# A nanobody against the helical face of a GatB/YqeY domain

The binder covers a mostly helical surface of a GatB/YqeY domain-containing protein from Eubacteriales. One helix offers a strip of methionines, another is lined with charged side chains, and a glycine-containing loop nearby exposes its backbone.

Target sequence: MKSKDKFRASNINMARAAVLQAEKVDNRTLDDEEVVEILSREVKRRKEAIAEFEKGNRQDLVEQTKSEIEILLEYLPKQLTEEEIADIVQQVVYETGANSIRDMGKVMSAAMSKLKGCADGTLVSLIVKQHLS

Starting nanobody: QWQLVESGGGLVQAGGSLRLSCTASGFTISDSESGWYRQTAGNEREWVAFIETDGGTYYADSVKGRFTISRDNAKNTVYLQMNSLKPEDTAVYYCAAFEISMLARSHWGQGTPVTVSS

Here is the predicted structure of the unmutated complex.
């Protein structure tokens, strides 16, 4: 049986379709940064779907959707670990002189600049808040 | 196409008010943390105001009490209401959105100039 091969092929085609659709809208070939943006949106949609599936106690769909995310991530740059994100956030806090949650906007702009495309944005936001609280 | 477009800037007398708008296309503003930043010639960009996905707001000390950030999710737009404007508020104002997603991304507008005359 080749059900895993069909599942993987279907998800690869989905990633390709998203890129191709964006290329048609802009009437040009997208660069790597633009491809990353499109595929990260596809990842985000699946993370949102997981939350709904967990709410509905549909663990089967949660696991399937997580597998779809893993396939999409193969087309994206290697992501930073939580520890690596925390190290960068700590550096940004020192460099900006931030010392409280009231500095959230100052730290977020600098952190996102350093972590663009290489980190989970929810995790970045959480770690920034932890450093400033 | 992923864009932030600022509008509402211009020339205003000291003590006056302006409302800046920042409309997102190609992504959903409610899924982002957003902020306003400003820059004068020869200086680094300065943070002004920030709004979280849950609606929490933060302000730089220089604008606290005079500026208000808000968001209209239906219009995919973030606003900066600027009251009691001073000449030192003169700058190019930039909107930024920081997507809360699997891959961190930032979007920046091209800026809208604000001039406050004495």
């Amino acid at each position: 049986m080749k059900s895993k091969d069909k599942f993987r092929a279907s998800n690869i085609n989905m990633a390709r379709a998203a890129v191709l659709q964006a290329e048609k809208v802009d009437n040009r070939t997208l660069d790597d940064e633009e491809v990353v943006e499109i595929l990260s949106r596809e990842v985000k949609r699946r993370k949102e779907a997981i939350a709904e599936f967990e709410k509905g106690n549909r663990q089967d769909l949660v696991e399937q959707t997580k597998s779809e995310i893993e396939i999409l991530l193969e087309y994206l740059p290697k992501q930073l670990t939580e520890e690596e994100i925390a190290d960068i956030v700590q550096q940004v806090v020192y460099e900006t002189g931030a010392n409280s949650i009231r500095d959230m906007g100052k730290v977020m702009s600098a952190a996102m600049s350093k972590l663009k495309g290489c980190a989970d944005g929810t995790l970045v936001s959480l770690i920034v808040k932890q450093h400033l609280s | 196409q992923w864009q932030l477009v600022e509008s509402g800037g211009g020339l205003v007398q000291a003590g006056g008010s302006l409302r800046l708008s920042c409309t997102a296309s190609g992504f959903t503003i409610s899924d982002s943390e957003s902020g306003w930043y400003r820059q004068t010639a020869g200086n680094e960009r300065e943070w002004v105001a920030f709004i979280e996905t849950d609606g929490g707001t933060y302000y730089a000390d220089s604008v606290k009490g005079r500026f208000t950030i808000s968001r209209d999710n239906a219009k995919n737009t973030v606003y900066l209401q600027m009251n009691s404007l001073k000449p030192e508020d003169t700058a190019v104002y930039y909107c930024a959105a920081f997507e809360i997603s699997m891959l961190a991304r930032s979007h920046w507008g091209q800026g809208t100039p604000v001039t406050v005359s004495s």

Numbering runs sequentially along each chain, with no antibody scheme. The structures and binding outcomes here are all computed predictions rather than measurements.

At the start, binder Y37, W47, F50 and Y58 cover the target from I101 to S109, while CDR3 lies along the target's G117 to T122 stretch. Each candidate is compared with the parent, the best design so far.

## G56->T/I100->L

Binder G56 in CDR2 has no steady target contact, while I100 in CDR3 rests on target G121 and T122. Given both replacements, the binder is predicted to bind better, and this candidate becomes the parent.

L100 keeps that packing and adds a hydrogen bond from its backbone to target T122, while T56 stays off the interface. Leucine branches farther from the backbone and may let the loop settle, though neither replacement is tested alone.

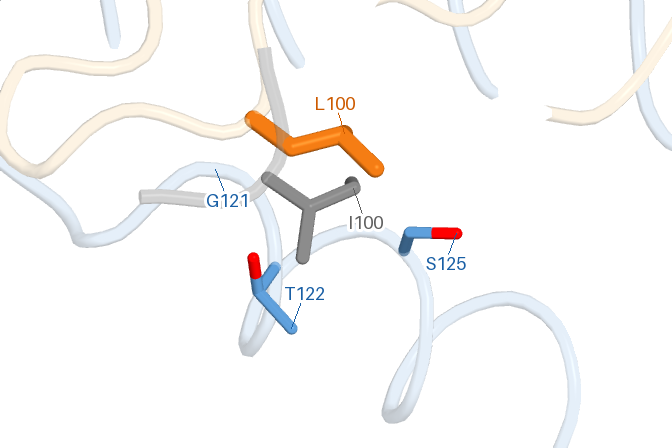
I100->L beside target G121, T122 and S125, with the old side chain gray, the new one orange and the target blue. Here and below, any dashes link polar atoms that lie close in one sampled model; some don't hold up in repeat predictions, and the text doesn't count them.

## F98->M/L100->H/R105->H

In CDR3, F98 lies against target S109 and M112, L100 meets target G121 and T122, and R105 pairs with target E37. The predicted effect on binding is a large reduction, so the parent stays.

M98 still packs, but H100 loses target G121 and the hydrogen bond to T122, and H105 touches target E37 without a salt bridge. A polar ring may sit poorly at 100, although any of these replacements could contribute.

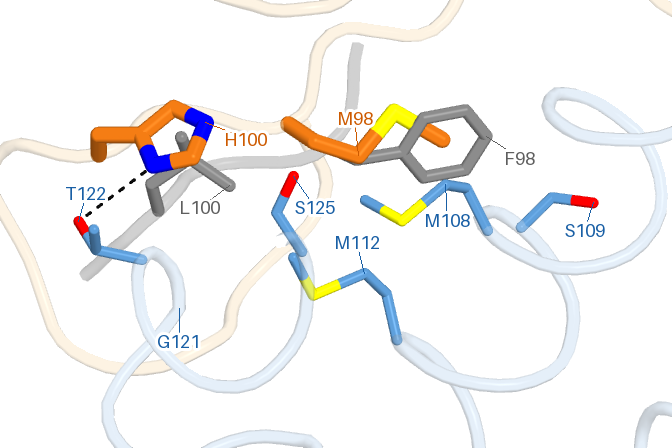
L100->H and F98->M with target M108, S109, M112, G121 and T122.

## R105->S

Binder R105 forms a salt bridge with target E37. Once serine takes its place, predicted affinity is higher, and the replacement is carried forward.

S105 only grazes target M112, but binder S101 gains target K44 and binder L103 gains target V43. The backbone bond to target G117 passes from binder L103 to A104. Shedding the long side chain plausibly allows a fit worth more than the salt bridge.

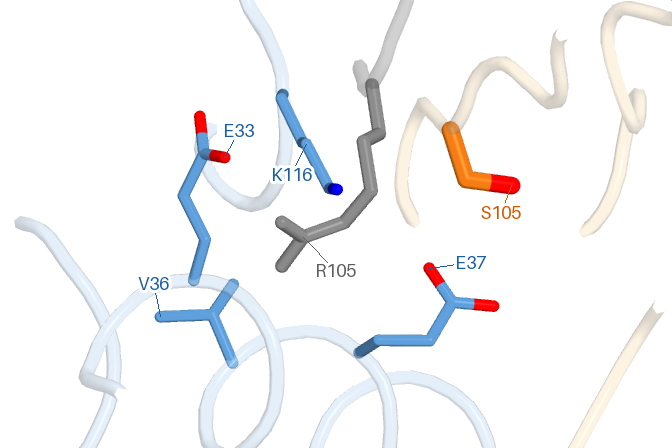
R105->S near target E33, V36, E37 and K116.

## Y58->F/A104->W

Binder Y58 in CDR2 covers target I101, R102 and M104. In CDR3, A104 tucks against target M112 and L115, bonding backbone to backbone with G117 and A119. With these replacements, the binder is expected to bind far worse, and the parent stands.

No reliable pose emerges, so there are no new contacts to read. My suspicion is that tryptophan cannot fit where the backbones approach so closely.

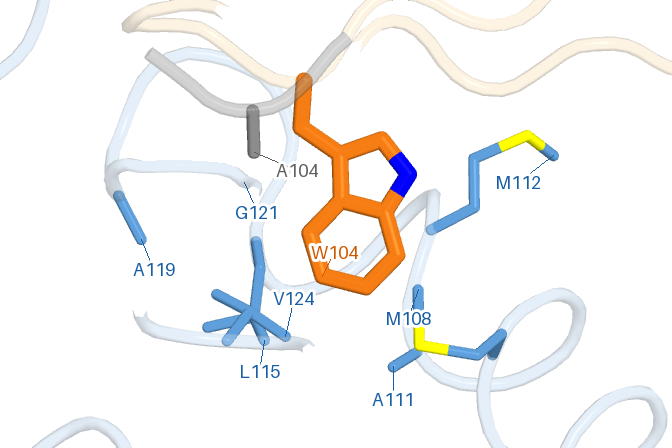
A104->W among target M108, A111, M112, L115 and V124.

## Y58->F

Here the sole change removes the hydroxyl from the binder ring on target I101, R102 and M104. The computed effect is neutral, and the parent keeps tyrosine.

F58 touches the same residues, so the hydroxyl looks dispensable. That points to tryptophan at 104 as the previous candidate's problem.

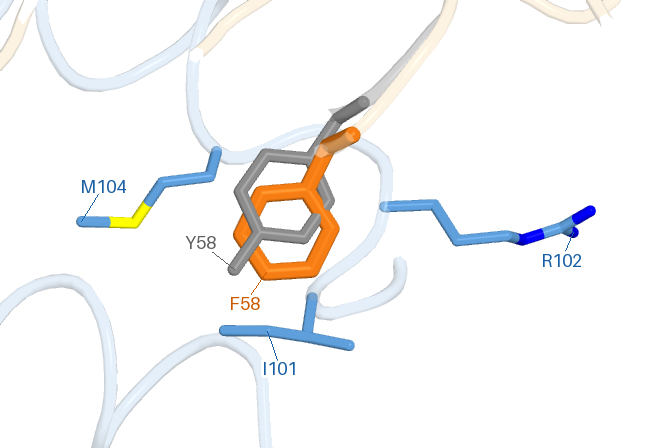
Y58->F against target I101, R102 and M104.

## F50->Y

Binder F50 in CDR2 sits over target M104, G105 and M108. With tyrosine there, predicted affinity is essentially unchanged, and F50 stays.

Y50 covers the same patch, and its hydroxyl finds no target partner. Elsewhere, binder H107 gains a hydrogen bond to target R41 while binder L103 leaves target V43. Either ring seems to serve.

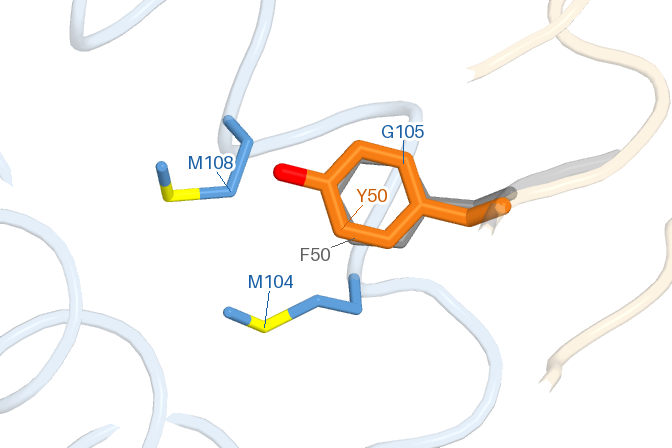
F50->Y over target M104, G105 and M108.

## E52->Y/L103->Q

Binder E52 in CDR2 pairs with target K129, and L103 in CDR3 nestles against target S40, V43, L73 and G117. Given this pair, the binder is predicted to bind worse, so neither is kept.

Y52 trades the salt bridge for packing against target I101, M104 and K129. Q103 hydrogen-bonds to target K47 and Q79 but leaves V43, and binder S101 loses its backbone bond to target G121. The new contacts apparently do not repay the losses.

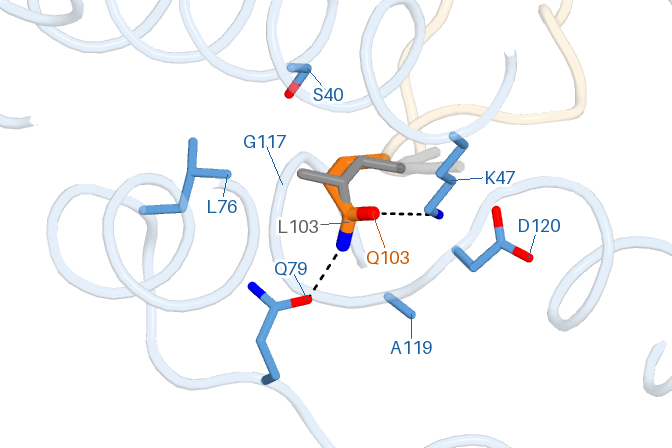
L103->Q with target S40, K47, L76, Q79 and G117.

## E33->D/S101->G/M102->G

Binder E33 in CDR1 hydrogen-bonds to target S125. In CDR3, S101 touches target K44 and bonds to the backbone of G121, while binder M102 touches target V43 and K47 and bonds to the backbone of D120. The predicted effect is an improvement, making this the new parent.

D33 and G101 make only glancing contact. G102 takes over the bond to target G121, and binder L100 gains a backbone-to-backbone bond with target T122. Flexible glycines may let the main chains align better, though their share cannot be separated from that of D33.

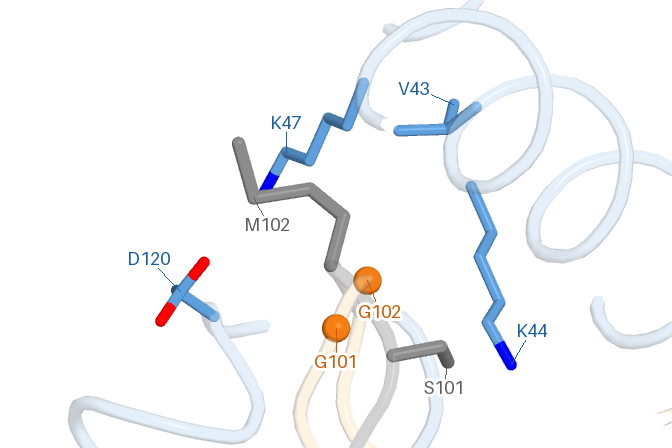
S101->G and M102->G beside target V43, K44, K47 and D120.

## F50->L/L103->F

Binder F50 covers target M104, G105 and M108, and binder L103 now meets target S40, V43 and G117. Once both are replaced, modelled affinity is lower, and the parent is retained.

L50 no longer reaches target M108, while F103 adds target L73, L76 and Q79. Losing the flat ring at 50 may outweigh that gain, or the new ring may crowd its site.

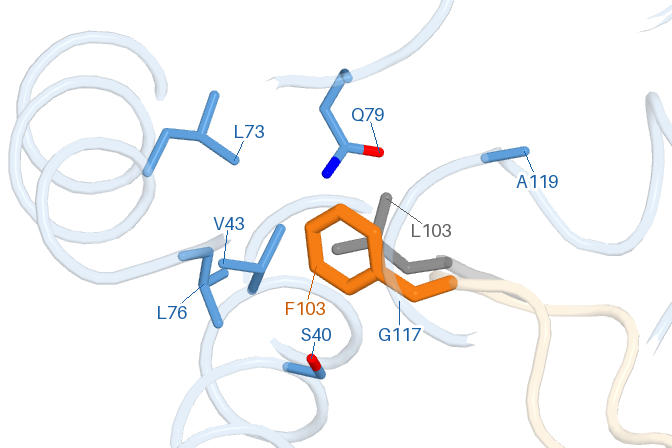
L103->F among target S40, V43, L73, L76 and Q79.

## G101->N/S105->L/S106->A

Binder G101 skims target K44, K47 and T122, while binder S105 and S106 brush target E37 and M112. With these replacements, the binder is expected to bind much as before, and none is adopted.

L105 packs against target E37, S40 and K116, whereas N101 and A106 remain marginal. These positions are probably too peripheral for the added packing to matter.

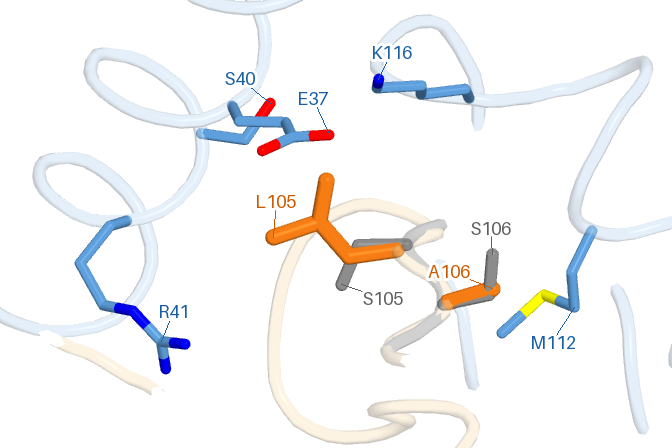
S105->L and S106->A near target E37, S40, R41, M112 and K116.

## L103->M/A104->Y/S106->H

Binder L103 contacts target S40, V43 and G117, binder A104 rests on target L115 with its backbone bonded to G117 and A119, and binder S106 grazes target E37 and M112. The computed effect is a large reduction in binding, and the parent stays.

All of the new side chains make broader contact. Y104 keeps the backbone bonds, reaches target M108, M112, G121 and V124, and hydrogen-bonds to the M108 backbone. Binder W108 leaves target S109, but the contacts hardly explain so large a loss. Strain from accommodating tyrosine is one possibility.

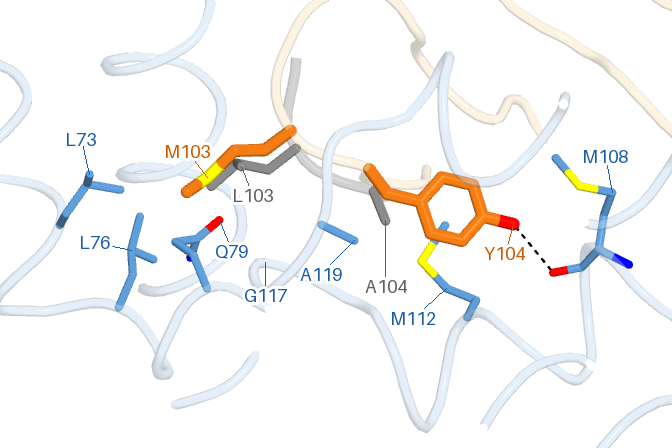
A104->Y and L103->M with target L73, Q79, M108, M112 and G117.

## F27->D/F98->L/L103->T

Binder F27 in CDR1 has no steady contact, F98 sits on target S109 and M112, and binder L103 meets target S40, V43 and G117. With these replacements in place, predicted affinity is about the same, so the parent stands.

Binder D27 and D31 form salt bridges with target K44, L98 adds target M108, and T103 hydrogen-bonds to target S40. Lost packing may offset this, since T103 leaves target V43 and binder W2 leaves target E37 and R41.

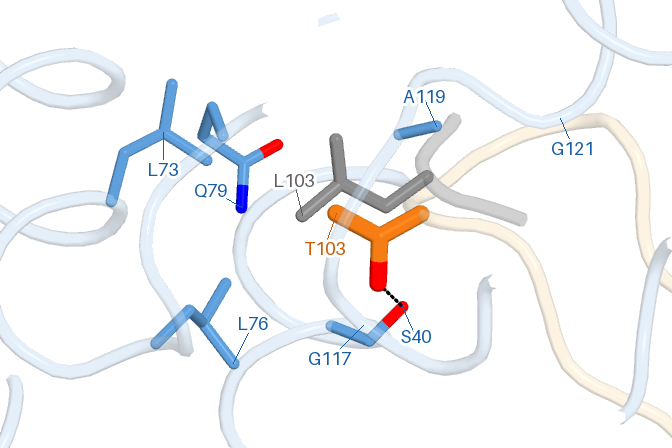
L103->T with target S40, L73, L76, Q79 and G117.

## I29->F

Binder I29 in CDR1 makes no lasting contact with the target. Given phenylalanine, the binder is predicted to bind no differently, and I29 is kept.

F29 does not engage the target either, which probably explains the indifference despite some lost packing elsewhere.

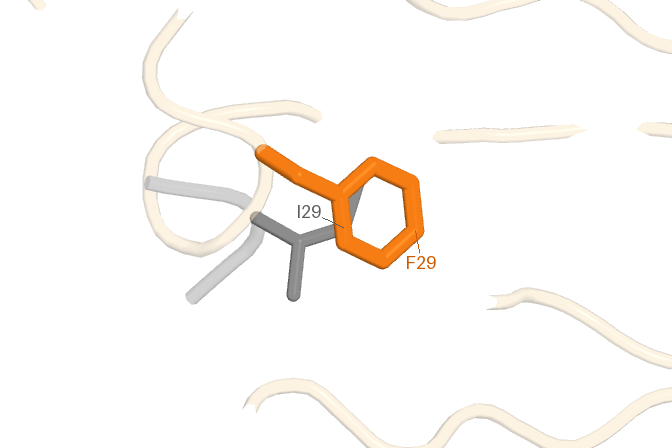
I29->F, with no target residue close enough to be drawn.

## G26->V/Y58->F

Binder G26 in CDR1 just reaches target R41, and binder Y58 lies on target I101 and M104. The modelled effect is neutral, leaving the parent in place.

V26 packs against target R41 as binder W2 lets go of it and of target E37, which looks like an even trade. F58 keeps its patch and adds target R102.

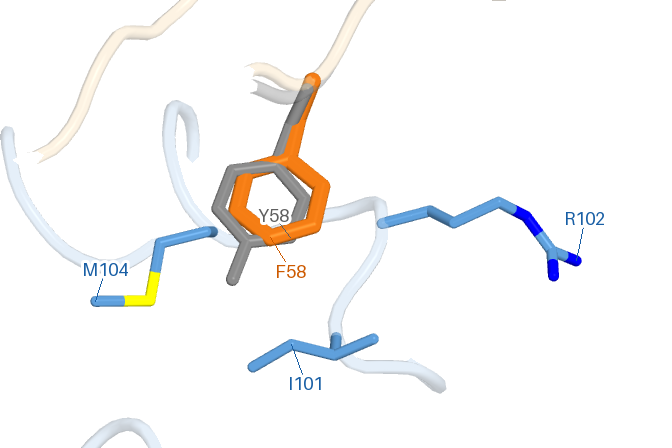
Y58->F beside target I101, R102 and M104.

## F98->V/L100->P/S106->R

Binder F98 covers target S109 and M112. Binder L100 touches target G121 and S125 and bonds through its backbone to T122, while binder S106 skims target E37 and M112. Once these are replaced, predicted affinity is far lower, and the candidate is dropped.

The complex has no dependable pose. Proline lacks an amide hydrogen and constrains the backbone, so it could break the pairing with target T122, but the other replacements may share the blame.

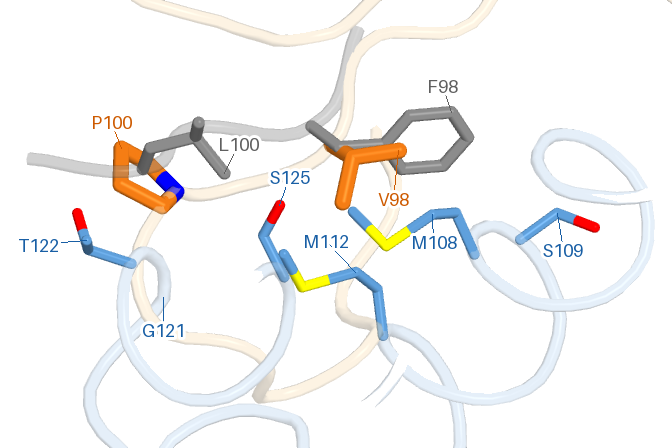
L100->P and F98->V laid onto the parent's pose, near target S109, M112, G121, T122 and S125.

## Y58->M/A104->Y

Binder Y58 touches target I101 and M104, and binder A104 sits against target L115, bonded to G117 and A119. With this pair, the binder is expected to bind far worse, and the parent remains.

M58 preserves its contacts. Y104 keeps its backbone bonds and spreads across target M108, A111, M112, L115, G121 and V124. The contacts do not reveal the penalty, but its recurrence suggests that bulk at 104 is costly.

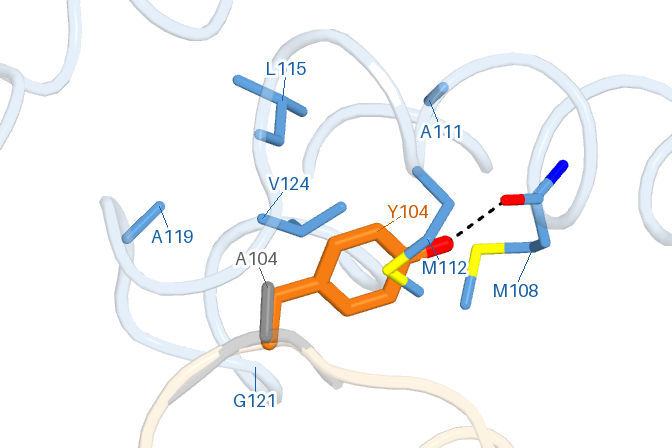
A104->Y among target M108, A111, M112, L115 and V124.

## D33->N/A104->D

Binder D33 lightly touches target M104, M108 and S125, while binder A104 holds target L115 and the backbone of G117 and A119. The predicted effect is a reduction in binding, so neither replacement is kept.

N33 gains a hydrogen bond to target S125, but D104 loses all steady contact, and binder L100 slips off target G121 and S125. A carboxylate is probably too costly to bury in this nonpolar recess.

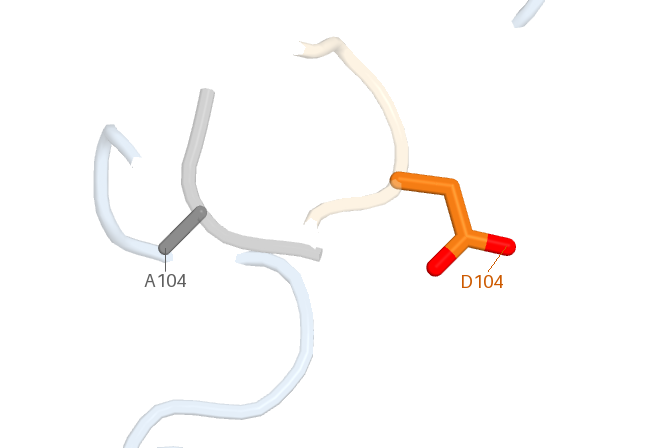
A104->D, with the parent laid onto the new pose and no target residue close enough to be drawn.

## F50->Y/L100->D/A104->L

Binder F50 covers target M104, G105 and M108, binder L100 lies along target G121, T122 and S125, and binder A104 meets target L115, G117 and A119. With these replacements in the sequence, computed affinity is far lower, and the parent stands.

Y50, neutral by itself earlier, keeps its contacts. D100 and L104 retain their backbone bonds, but D100 leaves target S125 and L104 extends to target M112, G121 and V124. Buried charge at 100, crowding at 104, or both are the likely causes.

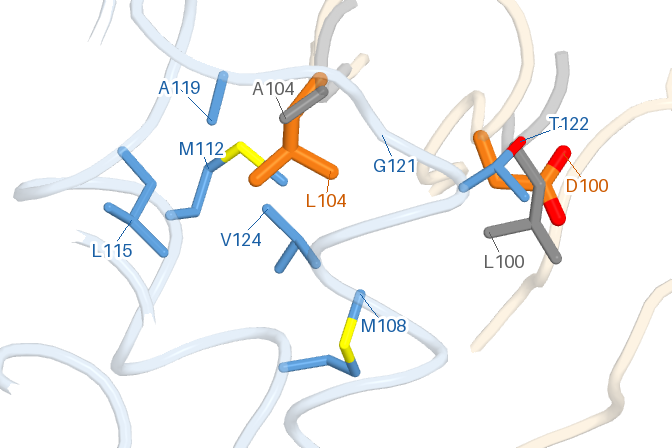
A104->L and L100->D with target M112, L115, G121, T122 and V124.

## The design carrying E33->D/G56->T/I100->L/S101->G/M102->G/R105->S

The best design is the parent established by E33->D/S101->G/M102->G. It is predicted to bind far better than the starting nanobody, with a confidently modelled interface.

Final sequence: QWQLVESGGGLVQAGGSLRLSCTASGFTISDSDSGWYRQTAGNEREWVAFIETDGTTYYADSVKGRFTISRDNAKNTVYLQMNSLKPEDTAVYYCAAFELGGLASSHWGQGTPVTVSS

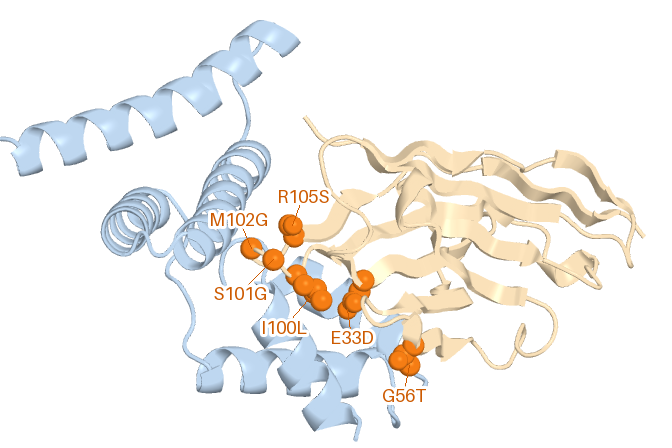
The whole final complex, with the target pale blue, the binder pale orange and the side chains that differ from the start as orange spheres.

## What this target wants from a binder

The predictions favor a CDR3 that pairs closely with the target's backbone: binder L100 with target T122, binder G102 with target G121, and binder A104 with target G117 and A119. They favor alanine at 104 most clearly, since every candidate with a bulky or charged residue there fares worse, even when contacts multiply. Leucine suits 100, and histidine, proline and aspartate are best avoided there, although each appears only alongside other replacements. Glycines at 101 and 102 belong to the favored combination, and serine beats arginine at 105 despite the lost salt bridge.

Around that loop, binder Y37, W47, F50, Y58 and F98 cover the methionine-rich helix and the residues leading into it. Phenylalanine and tyrosine serve about equally at 50 and 58. Binder E52 and E99 pair with target K129 and K44, respectively, and seem worth keeping acidic. No candidate that replaces binder L103 improves on its parent, and changes at binder 26, 27 and 29 bring no evident gain. Overall, the predictions favor preserving the aromatic face and keeping the CDR3 tip compact enough for the backbones to meet.